Engineer: The target is a bacterial UPF0033 domain-containing protein: MKADKTLDIKGQVCPYTFVRSKLAIEKMSLGEVLEIITDHRPASENVPKSMENEGQKVLKIEQTAEKEWRILVRKDREKKK

The starting antibody Fv, numbered sequentially along each chain, is: VH: QVQLQESGPGLVKPSETLSLTCTVSGFSMSDYLLHWVRQAPGKGLEWLGVINYFGNYLYNTPFTSRLTISVDTSKNQFSLKLSSVTAADTAVYYCARSKGEPFDHWGQGTLVTVSS VL: EIVLTQSPDFQSVTPKEKVTITCRASQSSDSPLHWYQQKPDQSPKLLIKHASELASGIPSRFSGSGSGTDFTLTINSLEAEDAATYYCQQLDSKPETFGQGTKLEIK

Computed backbone of the complex, before any changes:
């Protein structure tokens, strides 16, 4: 599955991981896919949960290395004005 | 206008729990990270921790066993509890917000003195 | 853990002088560096964000520069109200870090 944008947040920890992910997806168009790369295991759970709570669609969460996760999120909701 | 305002007791006895509340207005808590920072008299700034509106938090390492930060979005408040205080915890306590990275707004600060 | 070391710790300055304050990180980081001004008995105020961008309402006599491990705050023509303590800050994957502060006083 291909992403329209990639956000590399290796070295970041919660709650900063979600803030940076939210800022990235807010700049994207509806239906676009954001790829998020993290090396922080709690973020591999918390970022997807938070994205779904805000109305975006988590398409995939996979561990790509011992301490690396790839999260794919589709933008399904615009930010309220 | 954006406002953050600290409140709570100014005097706390040693070994007890310091408890403060920050009340916010003029912005949505869901858009920002919310921080506690303190400054002992004549000293520099010391970051204590951060919380978001979901309740996800991170504490500065020396405080992990004593610090609790919590949020109540229905009241536009987030709070600080620091247990087992000593005179070393005497400081001005600030709340602040960030979006992305800089702390763009701070409260006025409240002095908490730990004394018998 | 990144340590931010400011220089000088204290400087007595004359109005209209150019003043330079430095902040050195113990290791390089991708996180931008920010500067805060704290006047006596007041809370800190954001002065410069992202090393070089003036915050809203900050006079143009303030400027910032630097990258990597070495950062500089400059006050081009010091005014009396600039007597304050200045802190650098870097947000990183580690806990938030402030420099120890640089106090400027008027001669």
């Amino acid at each position: 599955m291909k992403a329209d944008k990639t956000l590399d947040i290796k070295g970041q920890v919660c709650p900063y991981t979600f803030v940076r992910s939210k800022l990235a997806i807010e700049k994207m168009s509806l239906g676009e896919v954001l790829e998020i790369i993290t090396d922080h295991r709690p973020a591999s759970e918390n970022v997807p949960k938070s994205m779904e709570n805000e109305g975006q669609k988590v398409l995939k969460i996979e561990q790509t290395a011992e301490k690396e996760w790839r999260i794919l999120v589709r933008k399904d909701r615009e930010k309220k004005k | 206008q954006v406002q953050l305002q600290e409140s709570g007791p100014g005097l706390v006895k040693p070994s007890e729990t310091l408890s403060l509340t920050c009340t916010v207005s003029g912005f949505s808590m869901s858009d920002y990270l919310l921080h506690w920072v303190r400054q002992a008299p004549g000293k520099g700034l010391e970051w204590l921790g951060v919380i978001n509106y979901f309740g996800n938090y991170l504490y500065n390492t020396p405080f992990t066993s004593r610090l609790t930060i919590s949020v109540d979005t229905s009241k536009n408040q987030f709070s600080l509890k620091l247990s087992s205080v000593t005179a070393a915890d005497t400081a001005v306590y600030y709340c602040a917000r960030s979006k992305g990275e800089p702390f763009d707004h701070w409260g006025q600060g409240t002095l908490v003195t730990v004394s018998s | 853990e990144i340590v931010l070391t400011q220089s000088p710790d204290f400087q007595s300055v004359t109005p209209k002088e150019k003043v330079t304050i430095t902040c050195r990180a113990s290791q390089s980081s991708d996180s931008p560096l920010h500067w805060y001004q704290q006047k006596p008995d007041q809370s800190p105020k954001l002065l410069i964000k992202h090393a070089s961008e003036l915050a809203s309402g900050i006079p143009s006599r303030f400027s910032g520069s630097g990258s990597g491990t070495d950062f500089t705050l400059t006050i081009n023509s010091l005014e009396a109200e600039d007597a304050a303590t200045y802190y650098c800050q870097q947000l990183d994957s580690k806990p938030e870090t402030f420099g120890q502060g640089t106090k400027l006083e008027i001669k």

Analyst: All the structures and binding outcomes here are computed predictions, not measurements.

Engineer: What happens to binding with heavy-chain F54->Y and G100->I? F54, in CDR-H2, rests against target F18, S50 and N53, while G100, in CDR-H3, only grazes target V19.

Analyst: Predicted binding improves greatly, and this becomes the working design. Y54 keeps those contacts and takes over a hydrogen bond to target E54 from heavy-chain Y53. I100 covers target V19 and L23, and heavy-chain N56 now meets target N46. The added hydroxyl and the extra hydrophobic contact could both contribute.

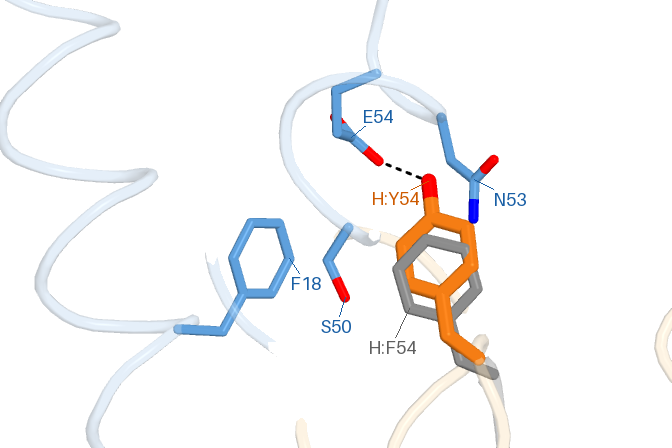
Heavy-chain F54->Y beside target F18, S50, N53 and E54, with the old side chain gray, the new one orange and target residues blue. Only one of the repeated predictions is pictured each time, with dashes for its possible hydrogen bonds; the description keeps to bonds found in a majority of the models.

Engineer: How would heavy-chain Y54->S with light-chain K94->I fare? Y54 has the contacts just described, and K94, in CDR-L3, lies against target V13.

Analyst: Likely far worse than the working design. I94 reaches target Y16, but S54 makes no lasting contact, and heavy-chain N56 leaves target N46. Serine is probably too short to replace the ring, though the light-chain swap may share the blame.

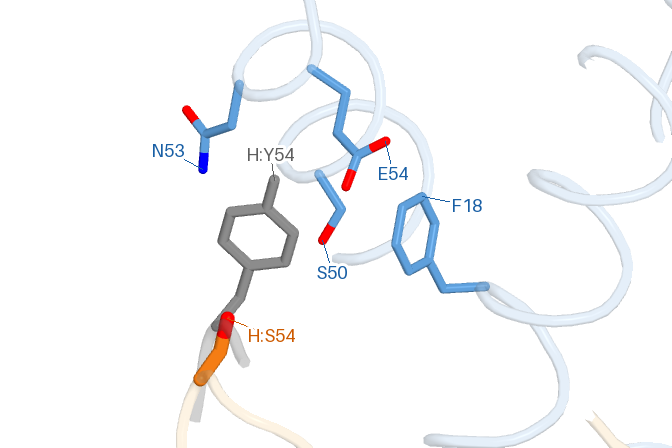
Heavy-chain Y54->S beside target F18, S50, N53 and E54.

Engineer: Is heavy-chain S30->E with Y54->F worth pursuing? S30, in CDR-H1, hydrogen-bonds through its backbone to target K22, and Y54 bonds to target E54.

Analyst: No, it is predicted to bind worse. E30 keeps the backbone bond. F54 still sits on target F18, S50 and N53 but loses E54, which bonds to heavy-chain Y53 again, and the contact with target N46 goes. That suggests the hydroxyl matters, although a cost from E30 remains possible.

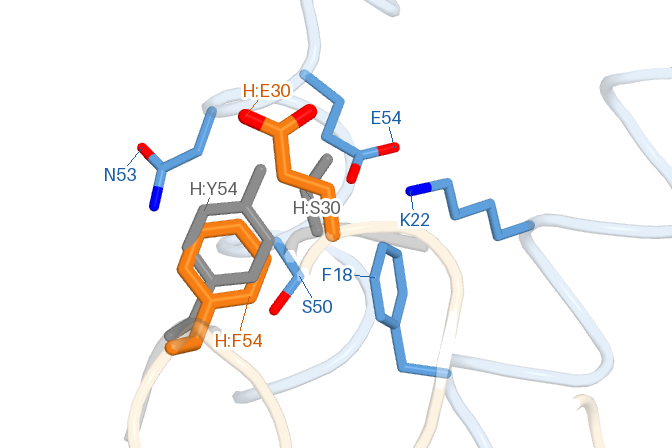
Heavy-chain Y54->F and S30->E with target F18, K22, S50, N53 and E54.

Engineer: Do heavy-chain N56->S and light-chain S93->G improve the fit? N56, in CDR-H2, touches target N46, while S93, in CDR-L3, has no stable partner in the working design.

Analyst: Yes, modelled binding improves, and both swaps are kept. S56 settles against target P15, and G93 brushes target Q12 and V13. Smaller residues may let the binder sit more comfortably against this target loop.

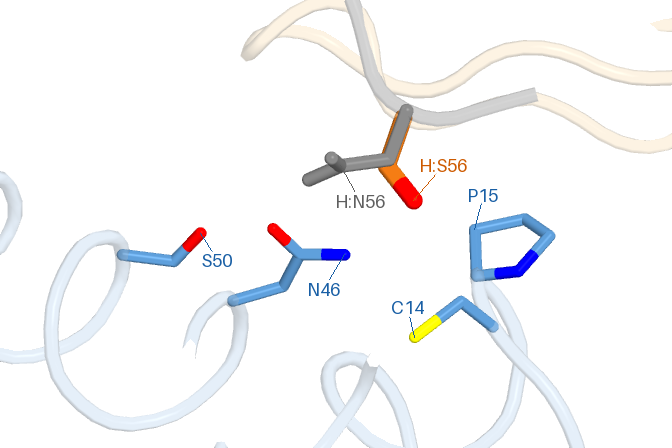
Heavy-chain N56->S near target C14, P15, N46 and S50.

Engineer: Do heavy-chain L58->H and light-chain G93->A reduce affinity? L58, in CDR-H2, skims target V13 through Y16, and G93 lightly touches target Q12 and V13.

Analyst: Yes, predicted affinity falls sharply. No reliable bound arrangement emerges, so contacts cannot explain the loss. A polar ring or an added methyl may be hard to accommodate beside that loop.

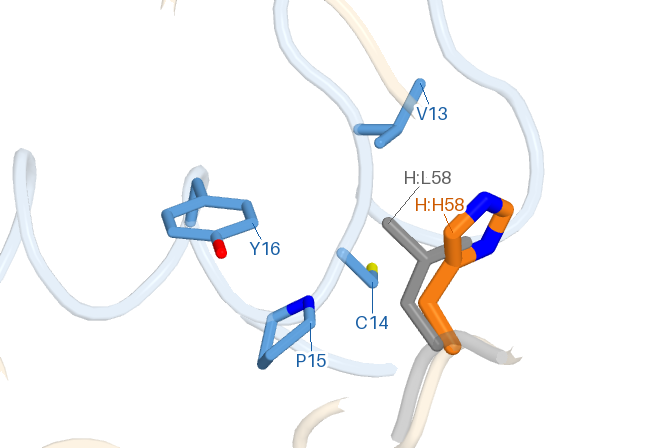
Heavy-chain L58->H beside target V13, C14, P15 and Y16.

Engineer: What happens with heavy-chain Y57->T and L58->N plus light-chain E96->L? Y57 grazes target C14 and P15, L58 skims the same loop, and E96, in CDR-L3, currently holds no steady contact.

Analyst: Binding probably deteriorates badly. The binder's placement is again too uncertain to assign a cause. Residues with little direct contact may still help shape the binding loops.

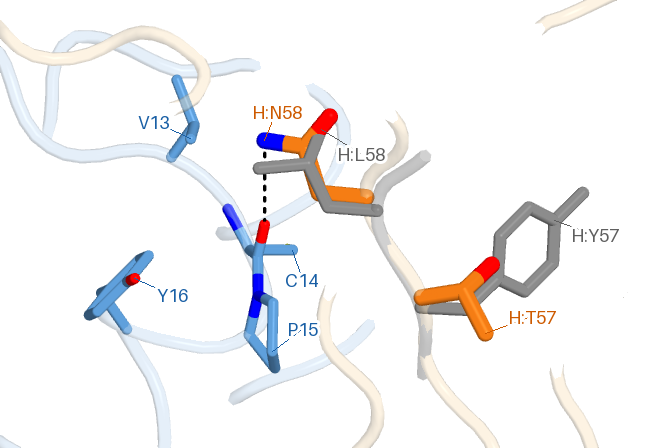
Heavy-chain L58->N and Y57->T beside target V13 through Y16.

Engineer: How would heavy-chain E101->D and F103->L fare? In CDR-H3, E101 forms a salt bridge with target R20, while F103 has no regular target partner.

Analyst: Likely on par with the working design, which stays as it is. Neither new residue holds a contact. Aspartate seems too short to reach target R20, and the level outcome suggests that bridge is dispensable.

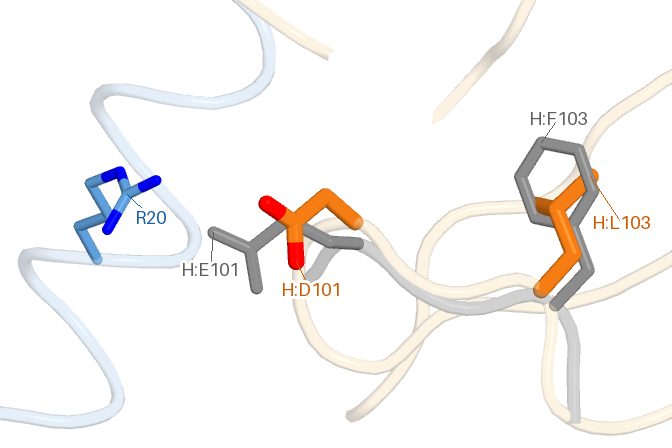
Heavy-chain E101->D and F103->L with target R20.

Engineer: Is heavy-chain S30->W with I100->Y worth pursuing? S30 has its backbone bond to target K22, and I100 now nestles against target V19, R20 and L23.

Analyst: No, it is expected to bind far worse. W30 preserves the backbone bond. Y100 keeps target V19 and R20 and hydrogen-bonds to Q12, but gives up L23, and the heavy-chain E101 salt bridge breaks. A long ring may suit this helix less than branched isoleucine does, though W30 could also hurt.

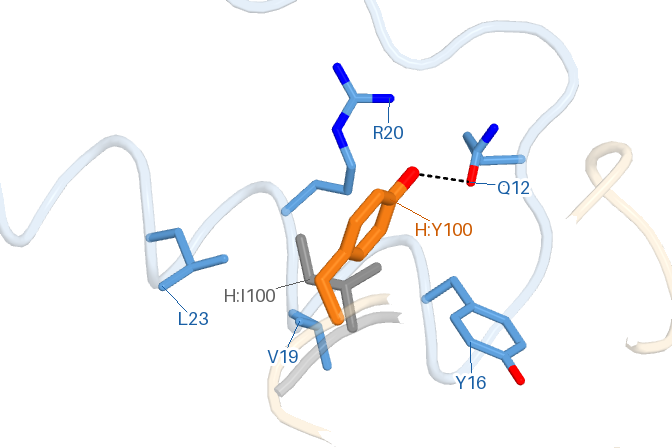
Heavy-chain I100->Y among target Q12, Y16, V19, R20 and L23.

Engineer: Do heavy-chain Y54->T and I100->W improve complementarity? Y54 spans target F18, S50, N53 and E54, and I100 covers target V19, R20 and L23.

Analyst: No, computed binding worsens greatly. T54 retains only target F18, and W100 only target R20. Heavy-chain Y53 regains its bond to target E54, but heavy-chain E101 loses its bridge. One replacement appears too small and the other too bulky.

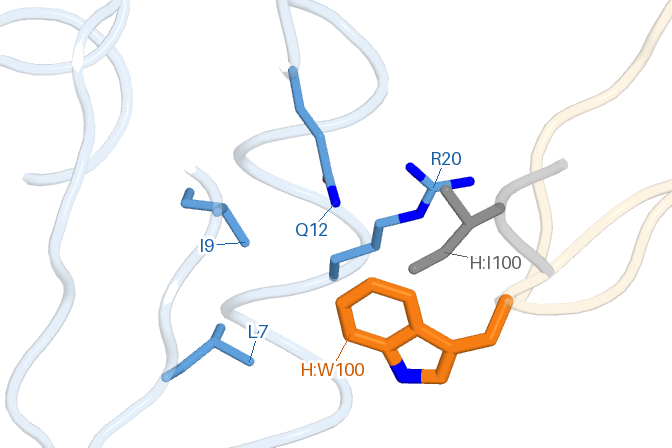
Heavy-chain I100->W near target L7, I9, Q12 and R20, with the old binder overlaid on the new pose.

Engineer: Do heavy-chain S56->Q and K99->L reduce affinity? S56 touches target P15. K99, in CDR-H3, leans on target L23, close to the like charge of target K79.

Analyst: No, predicted affinity stays about level, and neither swap is adopted in this round. Q56 meets target N46 and hydrogen-bonds to target S50, while L99 keeps target L23 without the charge repulsion. The contacts don't explain why these apparent gains bring no benefit.

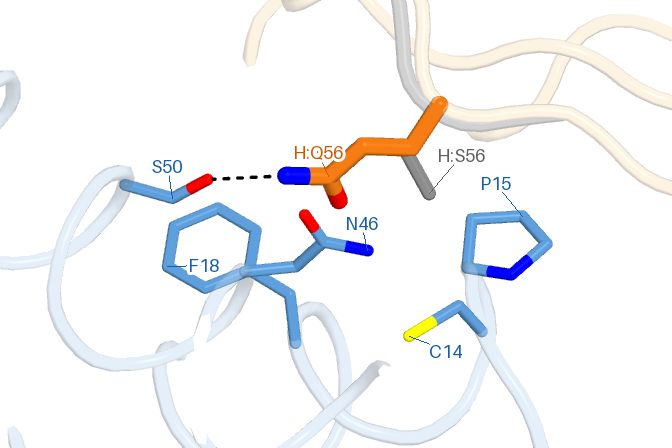
Heavy-chain S56->Q near target C14, P15, F18, N46 and S50.

Engineer: What happens with heavy-chain D31->S, V50->A and Y54->T? D31, in CDR-H1, forms salt bridges with target K22 and K79, though near acidic E26. V50, in CDR-H2, rests on target P15 and Y16, and Y54 covers its patch around target E54.

Analyst: Binding probably deteriorates severely, with no dependable pose to inspect. Removing a charge, a hydrophobic contact and a ring together plausibly strips away too much, but their costs cannot be separated.

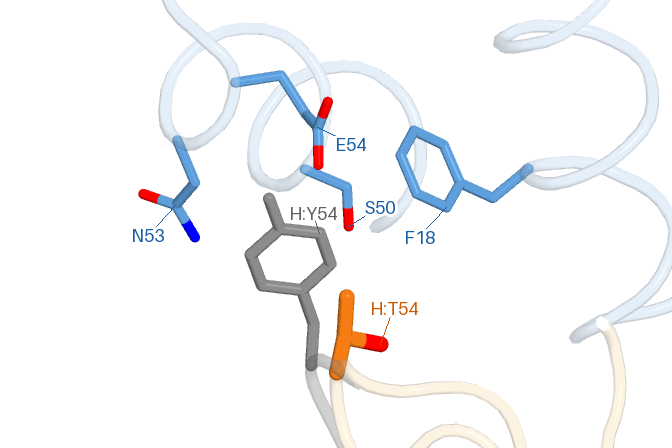
Heavy-chain Y54->T beside target F18, S50, N53 and E54.

Engineer: How would heavy-chain N52->D, S56->Q and L58->T fare? All lie in CDR-H2, where N52 and S56 touch target P15 and L58 skims target V13 through Y16.

Analyst: Likely better, and all three enter the working design. D52 stays on target P15, Q56 hydrogen-bonds to target N46, and T58 hydrogen-bonds to the backbone of target C14. Trading a glancing contact for a defined bond may help, although no swap is isolated here.

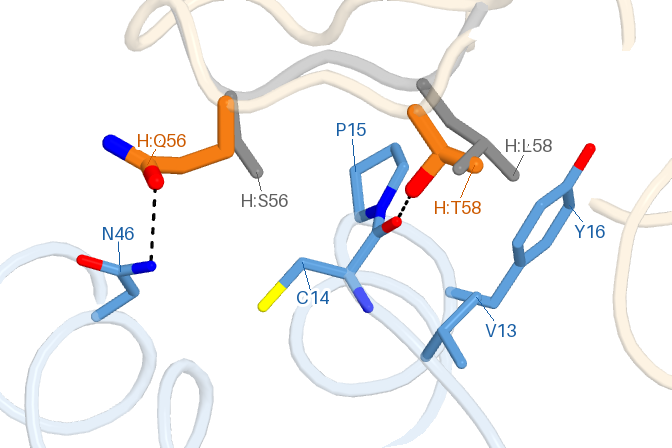
Heavy-chain L58->T and S56->Q with target V13 through Y16 and N46.

Engineer: Is heavy-chain D52->W with I100->W worth pursuing? D52 sits on target P15, and I100 on target V19, R20 and L23.

Analyst: No, predicted binding is much weaker. W52 still touches target P15, but W100 keeps only target V19. Heavy-chain S30 and D31 both lose target K22, and heavy-chain Y54 loses target F18. The large rings probably push the binder out of position.

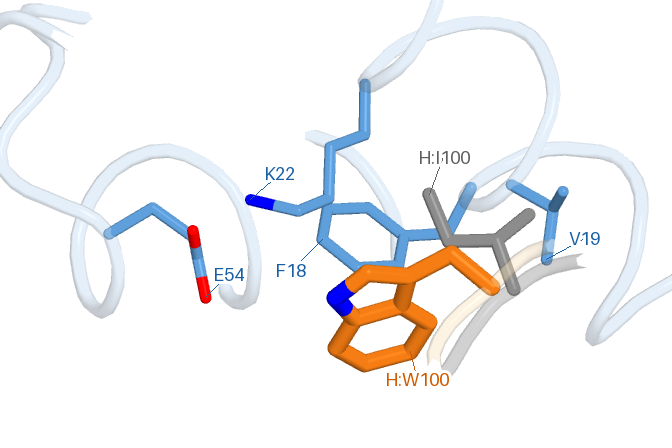
Heavy-chain I100->W with target F18, V19, K22 and E54, the old binder overlaid on the new pose.

Engineer: Do heavy-chain D52->R, Y57->R and T58->S improve the fit? D52 contacts target P15, Y57 brushes target C14 and P15, and T58 bonds to the target C14 backbone.

Analyst: No, modelled binding is far worse. R52 adds target F18 and a hydrogen bond to target S50, but R57 finds no partner and S58 loses the backbone bond. Both links to target K22 vanish, and heavy-chain Y54 leaves target F18. The long arginine at 52 may be displacing its neighbours.

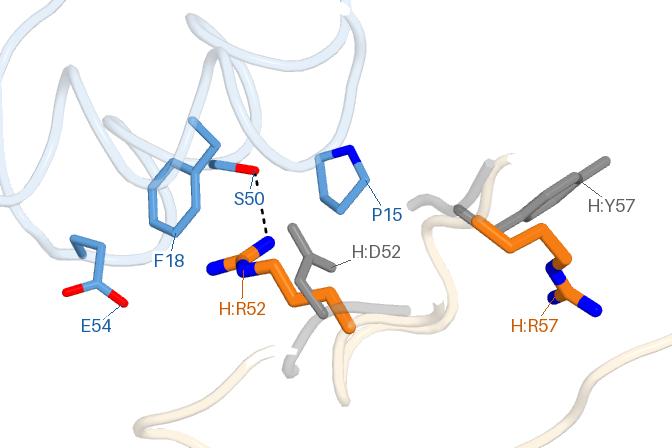
Heavy-chain D52->R and Y57->R near target P15, F18, S50 and E54.

Engineer: Do heavy-chain S30->I, D52->E and Y57->T reduce affinity? S30 bonds to target K22, D52 rests on target P15, and Y57 grazes target C14 and P15.

Analyst: Yes, expected affinity drops steeply. I30 loses the backbone bond and merely brushes target K22 and E54. E52 extends from target P15 to F18, while T57 keeps the same faint contacts. The lost bond or crowding at 52 could be responsible, as could removing the ring at 57.

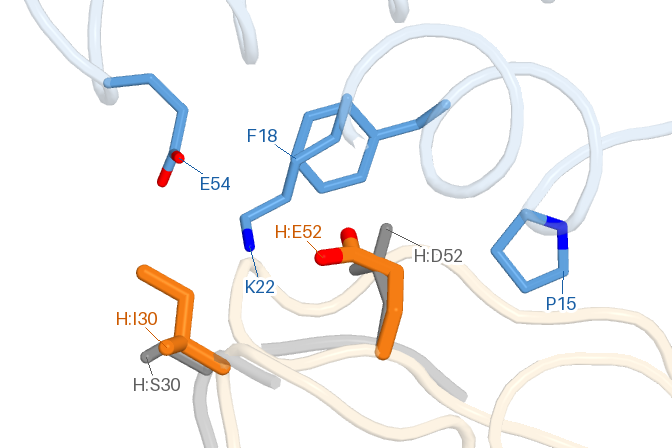
Heavy-chain D52->E and S30->I near target P15, F18, K22 and E54.

Engineer: Which design comes out best overall?

Analyst: The one with heavy-chain N52->D, F54->Y, N56->Q, L58->T and G100->I plus light-chain S93->G, predicted to bind far better than the start: VH: QVQLQESGPGLVKPSETLSLTCTVSGFSMSDYLLHWVRQAPGKGLEWLGVIDYYGQYTYNTPFTSRLTISVDTSKNQFSLKLSSVTAADTAVYYCARSKIEPFDHWGQGTLVTVSS VL: EIVLTQSPDFQSVTPKEKVTITCRASQSSDSPLHWYQQKPDQSPKLLIKHASELASGIPSRFSGSGSGTDFTLTINSLEAEDAATYYCQQLDGKPETFGQGTKLEIK

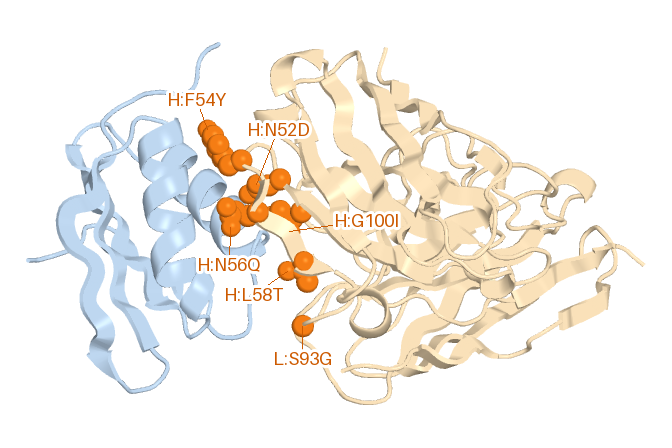
The final complex, with the target pale blue, the binder pale orange and side chains that differ from the start as orange spheres.

Engineer: What does this target want from a binder?

Analyst: On the heavy chain, the predictions favor tyrosine at 54, to cover target F18, S50 and N53 and bond to E54, and a branched hydrophobic residue, isoleucine, at 100 against target V19, R20 and L23. They favor compact aspartate at 52, with glutamine at 56 and threonine at 58 bonding to target N46 and C14. Since the swaps come in groups, these individual preferences are inferences.

The favored design also holds target K22 with heavy-chain S30 and acidic D31. It surrounds target Y16 with hydrophobic heavy-chain L33 and V50 and light-chain L91, adds a hydrogen bond from light-chain E96, and has glycine at light-chain 93.

The predictions disfavor designs with small residues at heavy-chain 54, aromatics at 100, longer side chains at 52 or replacements for Y57. Extra contacts alone do not ensure better predicted binding, especially when they displace existing ones.